Side-chain recognition between a minibinder and the UPF0304 protein YPDSF_1971

Target, YPDSF_1971 from Yersinia pestis: MDMTNAQRLILSNQYKMMTMLDPENAERYRRQQTIVERGFGLQMRELDRDFGEMSEDTCRTIINIMEMHHALQVSWGNLKEKQDLDERRISFLGFDAATESRYLSYVRFMVNTEGRYTHFDSGTHGFNSQTPMWDKYQRMLAIWQSCPRQYHLSAVEISQIINA

Starting minibinder, 63 residues: MSERLRRKILRVVERMAYLALYHGDDDLLSFSQSFLRAFQYAKRHDDDGPIRRALDEFNERFQ

A model of the two together, with the target as the first chain:
């Protein structure tokens, strides 16, 4: 990615502000700030991870994925018999920081900035699942969206969704 | 700074980064520098006036 000096200075300013607005990720923002200020060409391709445009459809899909996990948790809590469904199996694992960084960034924005889904346990790695999840979540959504009572799921329906 | 104001600021910060990648020019650079100064002023002096004006200016000029 070839950038003008104006583009690099603008991005440096944005990373500086993001460090203060989102301190959980401050070390990453400071690293990215150094990269754009010094123009390290190999590392410059990481910028798409932080600032690339996400389509409205992608944002809605991520919101639906998070909403599905909320529905799983509510439904699981309401089950009279939980059988072999462990609470950990219905938790939202997030997205892989290495290959799905844009999706992960949107999740963190929704939780930390928008204050939505704050009851989700981010774990030690802040919703970094450490394995790609997009395709699995799409399969889960397909089943969940076909359920007649999406927030009152049976144990069988929950099992079908989490095993998709 | 209120959580509502912080979210507004962050959305503009992210939008300017996107604009810089595809449409970055000297007008956007000048604005981003004044926006940063307004943000730093708000944190340093606990006075949100300049940053609120900068948010309004962004919406007028770059929306």
């Amino acid at each position: 990615m070839d950038m003008t000096n104006a583009q690099r200075l603008i991005l440096s300013n944005q990373y500086k502000m993001m460090t203060m607005l989102d301190p959980e990720n401050a070390e990453r923002y400071r690293r990215q700030q150094t990269i754009v200020e010094r123009g390290f060409g190999l590392q410059m391709r990481e910028l798409d991870r932080d600032f690339g445009e996400m389509s409205e459809d992608t944002c809605r899909t991520i919101i639906n994925i998070m909403e599905m996990h909320h529905a799983l948790q509510v439904s699981w809590g309401n089950l009279k018999e939980k059988q072999d469904l462990d609470e950990r199996r219905i938790s939202f694992l997030g997205f892989d920081a290495a290959t799905e960084s844009r999706y992960l960034s949107y999740v963190r924005f929704m939780v930390n900035t928008e204050g939505r889904y704050t009851h989700f346990d981010s774990g030690t790695h802040g919703f970094n699942s450490q394995t790609p999840m997009w395709d699995k979540y799409q399969r889960m959504l397909a089943i969940w969206q076909s359920c007649p009572r999406q927030y009152h799921l049976s144990a069988v329906e929950i099992s079908q969704i989490i095993n998709a | 700074m209120s959580e509502r104001l912080r979210r507004k600021i962050l959305r503009v910060v992210e939008r300017m980064a996107y604009l810089a990648l595809y449409h970055g020019d000297d007008d956007l650079l000048s604005f981003s520098q004044s926006f940063l100064r307004a943000f730093q002023y708000a944190k340093r002096h606990d006075d949100d006036g300049p940053i609120r004006r900068a948010l309004d200016e962004f919406n007028e000029r770059f929306q």

The site is a mostly helical surface near the target's N-terminus. It combines nonpolar side chains (I10, L11, M17, M18, M20, L21 and F51) with the amides of Q7, N13 and Q14. In the starting design, binder helix 1 runs from target L21 past Q14 toward Q7 and F51, while helix 2 follows target I10, N13, M17 and M20.

All structures and binding effects here are computed, not measured. Each mutant is built on and compared with the baseline, the best design up to that point, and its edits carry forward only if it replaces that baseline.

1. M16S+A17E is predicted to bind worse. In baseline helix 1, both residues lie against target Q14, and A17 also meets target F51. The mutant cannot be placed reliably, so any explanation is an inference: serine offers less packing surface, and glutamate may bring a charge into largely nonpolar surroundings.

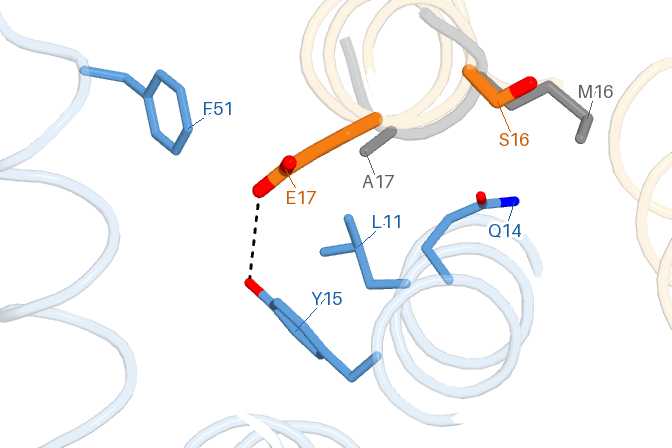
M16S+A17E with target L11, Q14, Y15 and F51; in close-ups, old side chains are gray, new ones orange and target residues blue. The close-ups each come from a single predicted structure, whose polar contacts are dashed; the description keeps to bonds found in a majority of the models.

2. With L29I+K43W, predicted binding is reduced. On helix 2, L29 originally fits among target A6, L9 and I10, while K43 rests on target M20. No dependable complex emerges. The branching of isoleucine near the backbone or the bulk of tryptophan could disturb the fit.

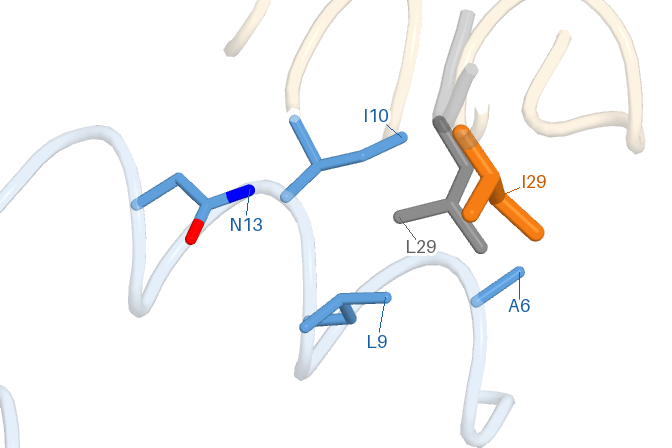
L29I beside target A6, L9, I10 and N13.

3. E14R+Q33E+K43I leaves predicted binding about unchanged. On helix 1, R14 replaces glancing contacts with a hydrogen bond to the backbone of target E114. On helix 2, E33 still grazes target N13, and I43 keeps the contact with target M20. Losses elsewhere, including binder V13's backbone hydrogen bond to target Q14, may offset the gains.

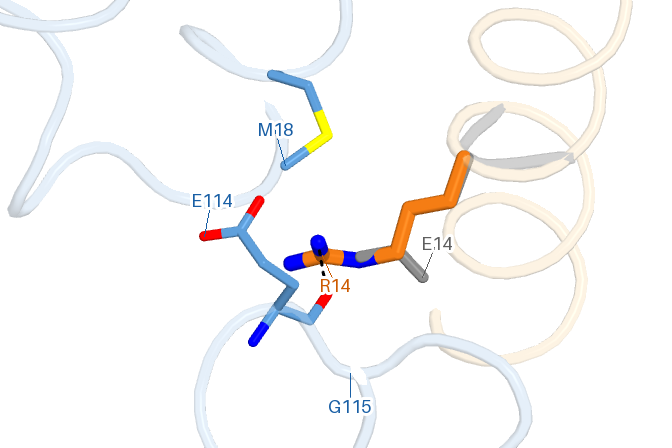
E14R with target M18, E114 and G115, the old binder overlaid on the new pose.

4. L10A+K43V is expected to be a weaker binder. Baseline L10, on helix 1, covers target M18 and L21, and K43 meets target M20. The mutant's position is uncertain, but alanine is plausibly too short to cover the patch that leucine spans.

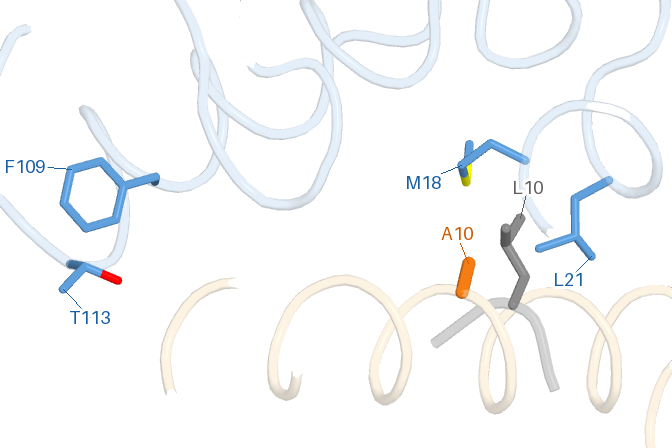
L10A near target M18, L21, F109 and T113.

5. Predicted binding is essentially unchanged by E3H+Q33H. Binder position 3, early in helix 1, has no lasting contact with either side chain. H33 turns a marginal approach to target N13 into a hydrogen bond, but binder R6 loses its packing against target L21. An added hydrogen bond need not bring a net gain.

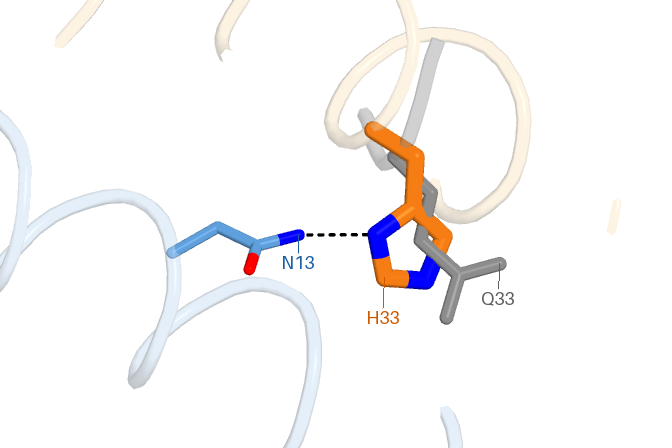
Q33H next to target N13.

6. D25L+L29Y is expected to hurt binding. Binder D25, in the loop before helix 2, only brushes target A6 and I10, whereas L29 sits firmly against both and against target L9. The mutant has no trustworthy pose. Tyrosine may be too large here, or the loop may need its aspartate.

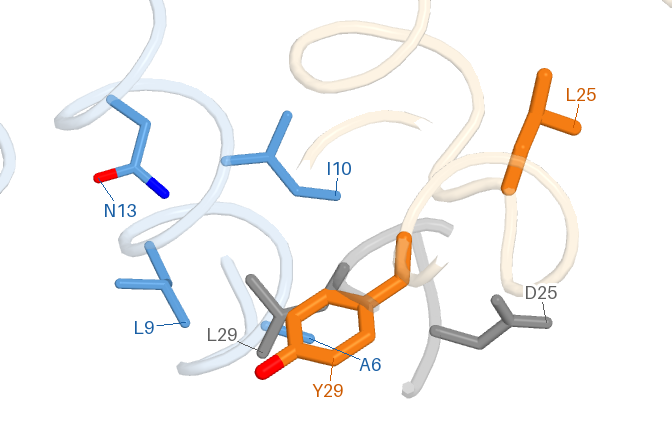
D25L+L29Y with target A6, L9, I10 and N13.

7. A17I+K43V is predicted to bind about as well as the baseline. I17 keeps alanine's contacts with target Q14 and F51 and adds target L11 and Y15, but binder R6 lets go of target L21, perhaps cancelling the benefit. V43 still meets target M20, which hints that L10A is the costlier edit in mutant 4.

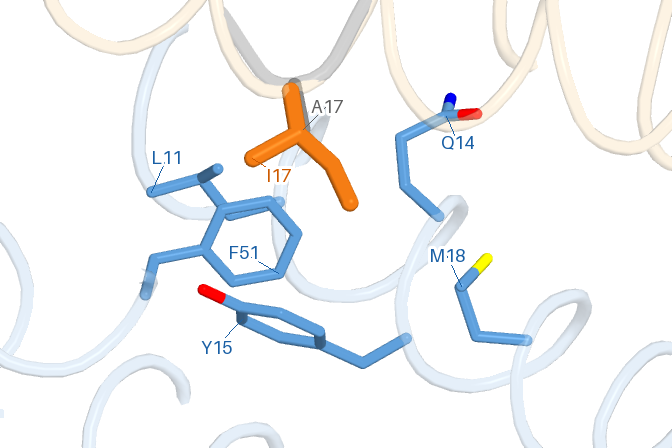
A17I among target L11, Q14, Y15, M18 and F51, the old binder overlaid on the new pose.

8. For R7V+L28W, predicted binding is reduced. Binder R7, on helix 1, has no regular partner, while L28 on helix 2 leans on target I10. No reliable arrangement is found for the mutant. An indole ring may crowd that contact, and valine may destabilize helix 1.

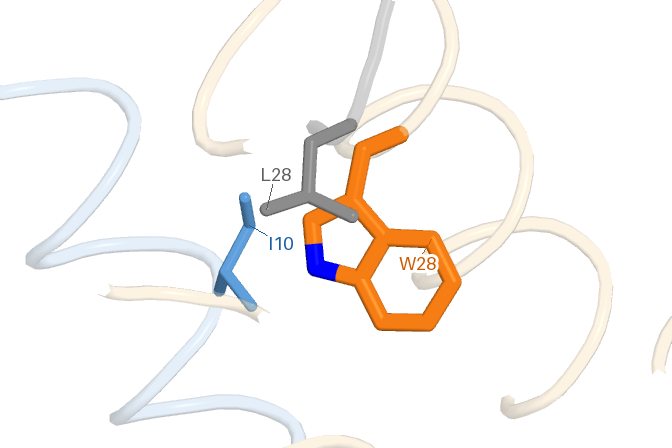
L28W beside target I10.

9. I9Y+R11N is predicted to bind worse. Of these helix 1 residues, only I9 steadily touches the target, at L21. The mutant's binding mode is unresolved. Tyrosine might fit that aliphatic contact poorly, and asparagine is generally a weak helix former.

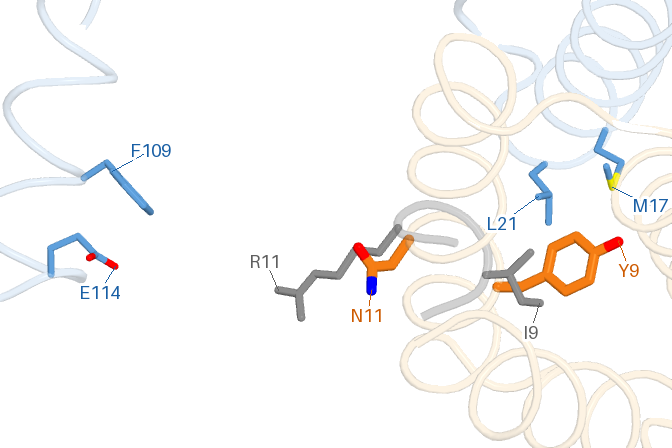
I9Y+R11N with target M17, L21, F109 and E114.

10. L21F+S32D is expected to be a stronger binder and becomes the baseline. The pose shifts, and F21, late in helix 1, meets target M1 and M3 where leucine met target F51, keeping its backbone hydrogen bond to target Q7. On helix 2, serine bonded only to target N13, whereas D32 bonds to both N13 and Q14. An aromatic ring suits methionines and a carboxylate suits amide donors, so either edit may contribute.

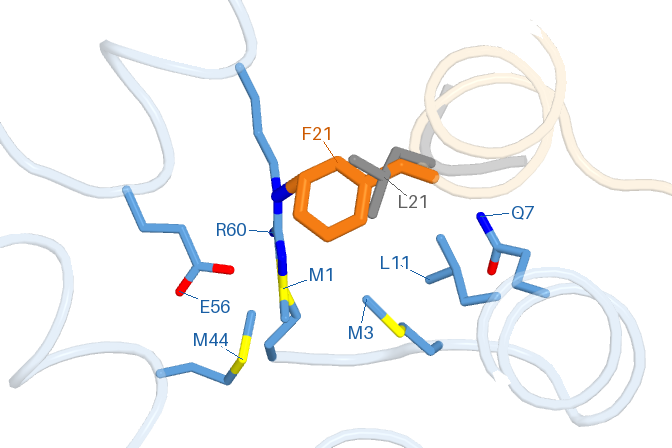
L21F with target residues including M1, M3, Q7, L11 and M44, the old binder overlaid on the new pose.

11. L10K+A17I improves predicted binding, and both edits are kept. K10 retains leucine's contacts with target M18 and L21 and reaches target D22, a reasonable match for a hydrocarbon stem with a positive tip. I17 extends from target Q14 to L11 and Y15, and the pose shifts again. Since A17I brings no net gain in mutant 7, any benefit from it may depend on the accompanying edits.

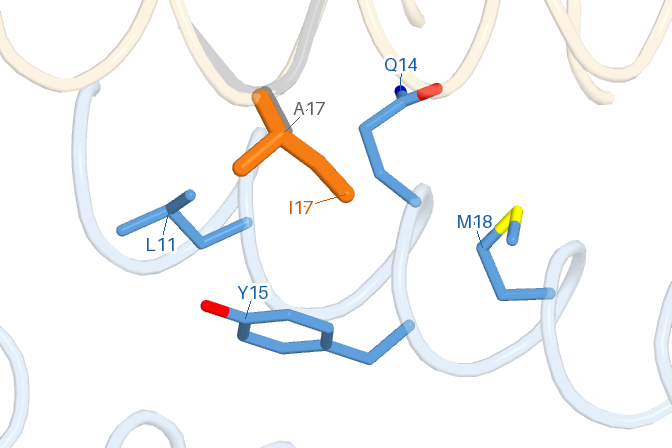
A17I with target L11, Q14, Y15 and M18, the old binder overlaid on the new pose.

12. F21L+Q63E is expected to be a weaker binder. In the baseline, F21 now nestles among target M3, L11, L47 and F51. Leucine keeps L11 and F51 and picks up M1, but gives up M3 and L47. The binder's terminal residue 63 has no stable contact in either form, so losing the ring is the likelier cause.

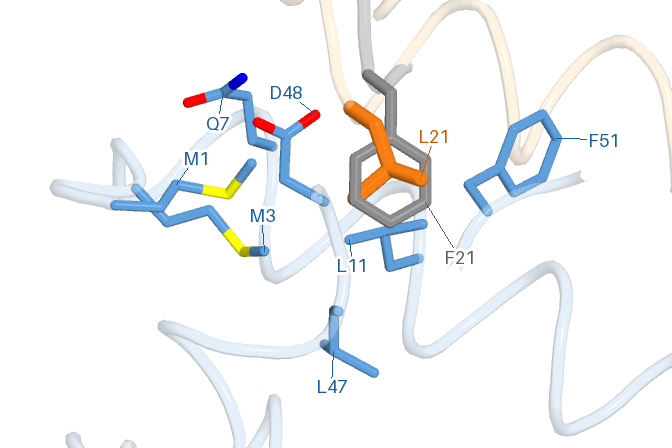
F21L among target M1, M3, Q7, L11, L47, D48 and F51.

13. Predicted binding is reduced with K10M+E14K+D32G. M10 keeps target L21 and D22 but loses M18, which binder position 14 touches before and after. G32 forfeits the hydrogen bonds to target N13 and Q14 and may also loosen helix 2. That is the clearest chemical loss, though the edits are not tested separately.

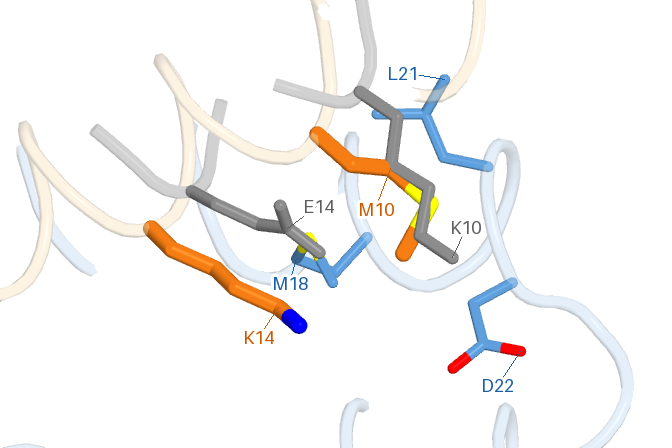
K10M+E14K near target M18, L21 and D22.

14. M16I+L36Y+Q63E is predicted to bind worse. I16 still lies against target Q14, Y36 on helix 2 adds target K16 to leucine's partners N13 and M17, and E63 stays unengaged. These local contacts do not explain the result. Elsewhere, binder F21 loses its backbone hydrogen bond to target Q7, suggesting poorer seating.

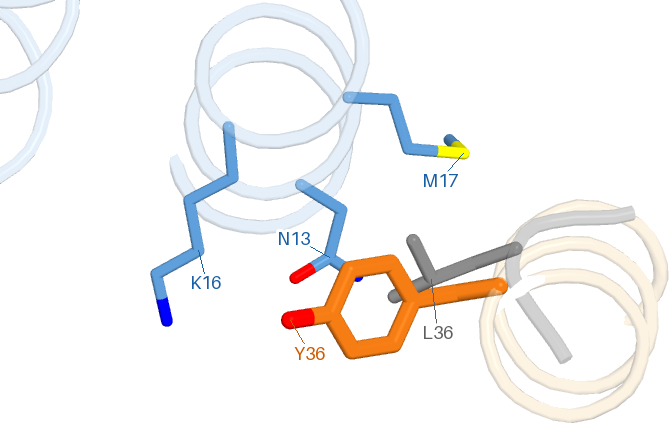
L36Y with target N13, K16 and M17.

15. R15W+Q33I+L36V is expected to help binding and gives the new baseline. Where R15 on helix 1 had no steady partner, W15 lies against target S105 and R108, outside the main site. Helix 2 touches less: I33 drops a faint contact with target L9, and V36 keeps target N13 but leaves M17. Tryptophan's broad face could account for the gain, but its effect is not isolated.

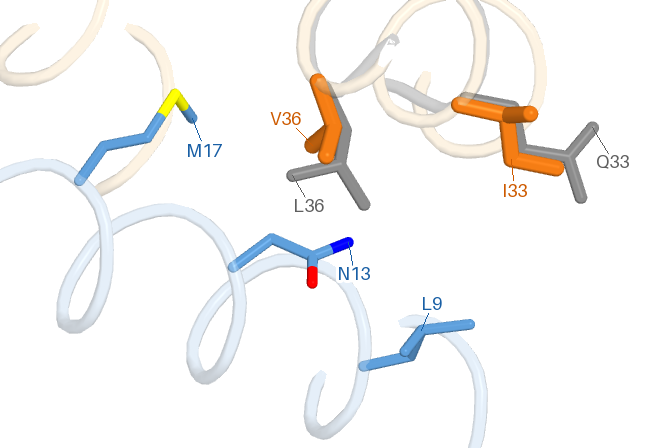
Q33I+L36V beside target L9, N13 and M17.

16. With A20Q+D32A, predicted binding is greatly reduced. Baseline A20, on helix 1, tucks against target I10 and L11 while its backbone bonds to target Q7; glutamine keeps only L11. A32 loses the hydrogen bonds to target N13 and Q14, and the pose shifts. Added bulk at a close approach and removal of a polar anchor probably compound each other.

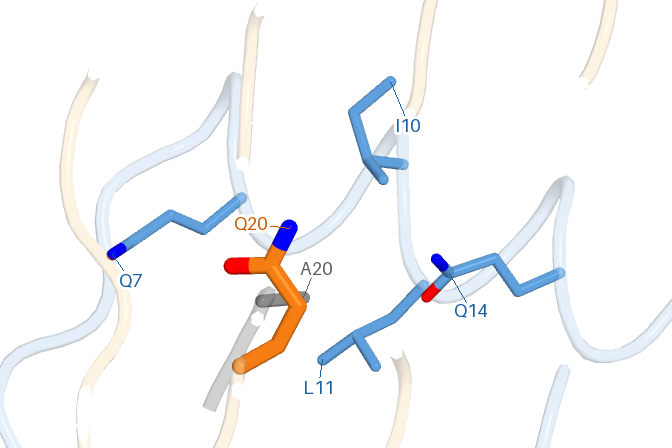
A20Q with target Q7, I10, L11 and Q14.

17. R11Q+V13G+M16L is expected to hurt binding. Binder V13, midway along helix 1, spans target Q14, M17, M18 and L21, whereas glycine only skims Q14 and M18. L16 preserves the contact with target Q14. Q11 removes both packing and a like-charge approach to target R108. Any electrostatic relief seems outweighed by the gap and flexibility that glycine introduces.

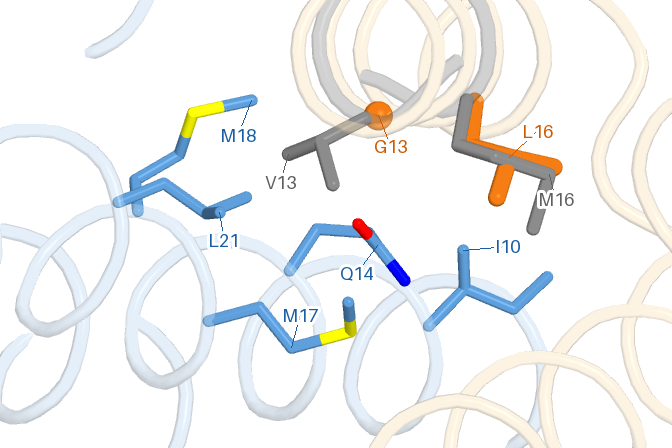
V13G+M16L near target I10, Q14, M17, M18 and L21.

18. M16L+Y22K is predicted to bind better, and both edits carry forward. L16 meets target Q14 as methionine did. At the end of helix 1, K22 replaces tyrosine's hydrogen bond to target D48 with a salt bridge, retaining target F51 while releasing D50 and R102. Binder I17 and Y18 also settle against target F51. The charge pair and added packing are plausible causes, though L16 may share the credit.

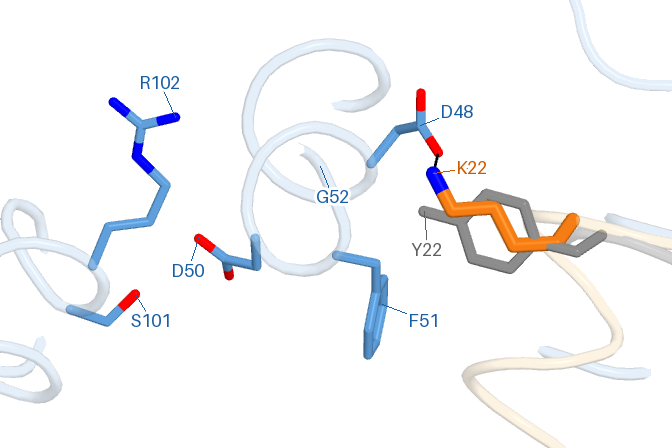
Y22K with target D48, D50, F51, G52, S101 and R102.

The best design overall is mutant 18: MSERLRRKIKRVVEWLIYLAFKHGDDDLLSFDISFVRAFQYAKRHDDDGPIRRALDEFNERFQ

It carries L10K+R15W+M16L+A17I+L21F+Y22K+S32D+Q33I+L36V and is predicted to bind far better than the starting design, with moderate confidence in the modelled interface.

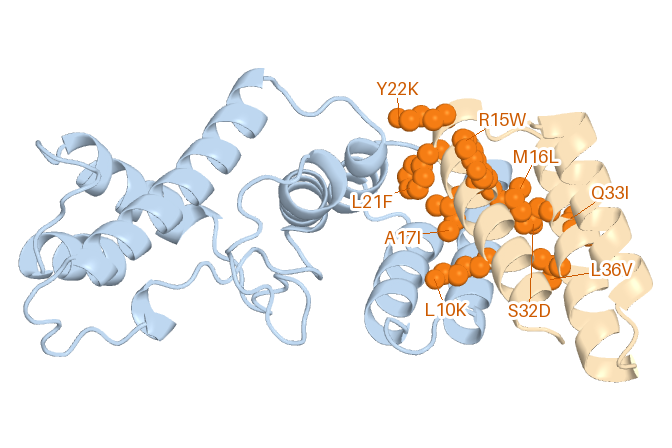
The final complex, with the target pale blue, the binder pale orange and side chains that differ from the start as orange spheres.

The predictions favor a nonpolar face on binder helix 1, graded in size. V13 covers target M17, M18 and L21, I17 reaches target L11 and Y15, a small A20 sits close to target I10, and an aromatic F21 fills the space among target M3, L11, L47 and F51. Lysines at binder positions 10 and 22 flank this face, packing against nonpolar residues while pairing with target D22 and D48. W15 belongs to an improved mutant but has no steady contact in the final model, so its role is uncertain.

On helix 2, the favored pattern is an aspartate at 32 bridging target N13 and Q14, with leucines at 28 and 29 around target I10. Binder F35 and F39 cover target M17, though neither is varied. Because the edits come in groups, the cautions are inferences: the predictions disfavor cutting binder positions 10, 13 or 32 down to a minimal side chain, enlarging 20, placing an acid at 17, or putting large aromatics at 9, 28, 29 or 36.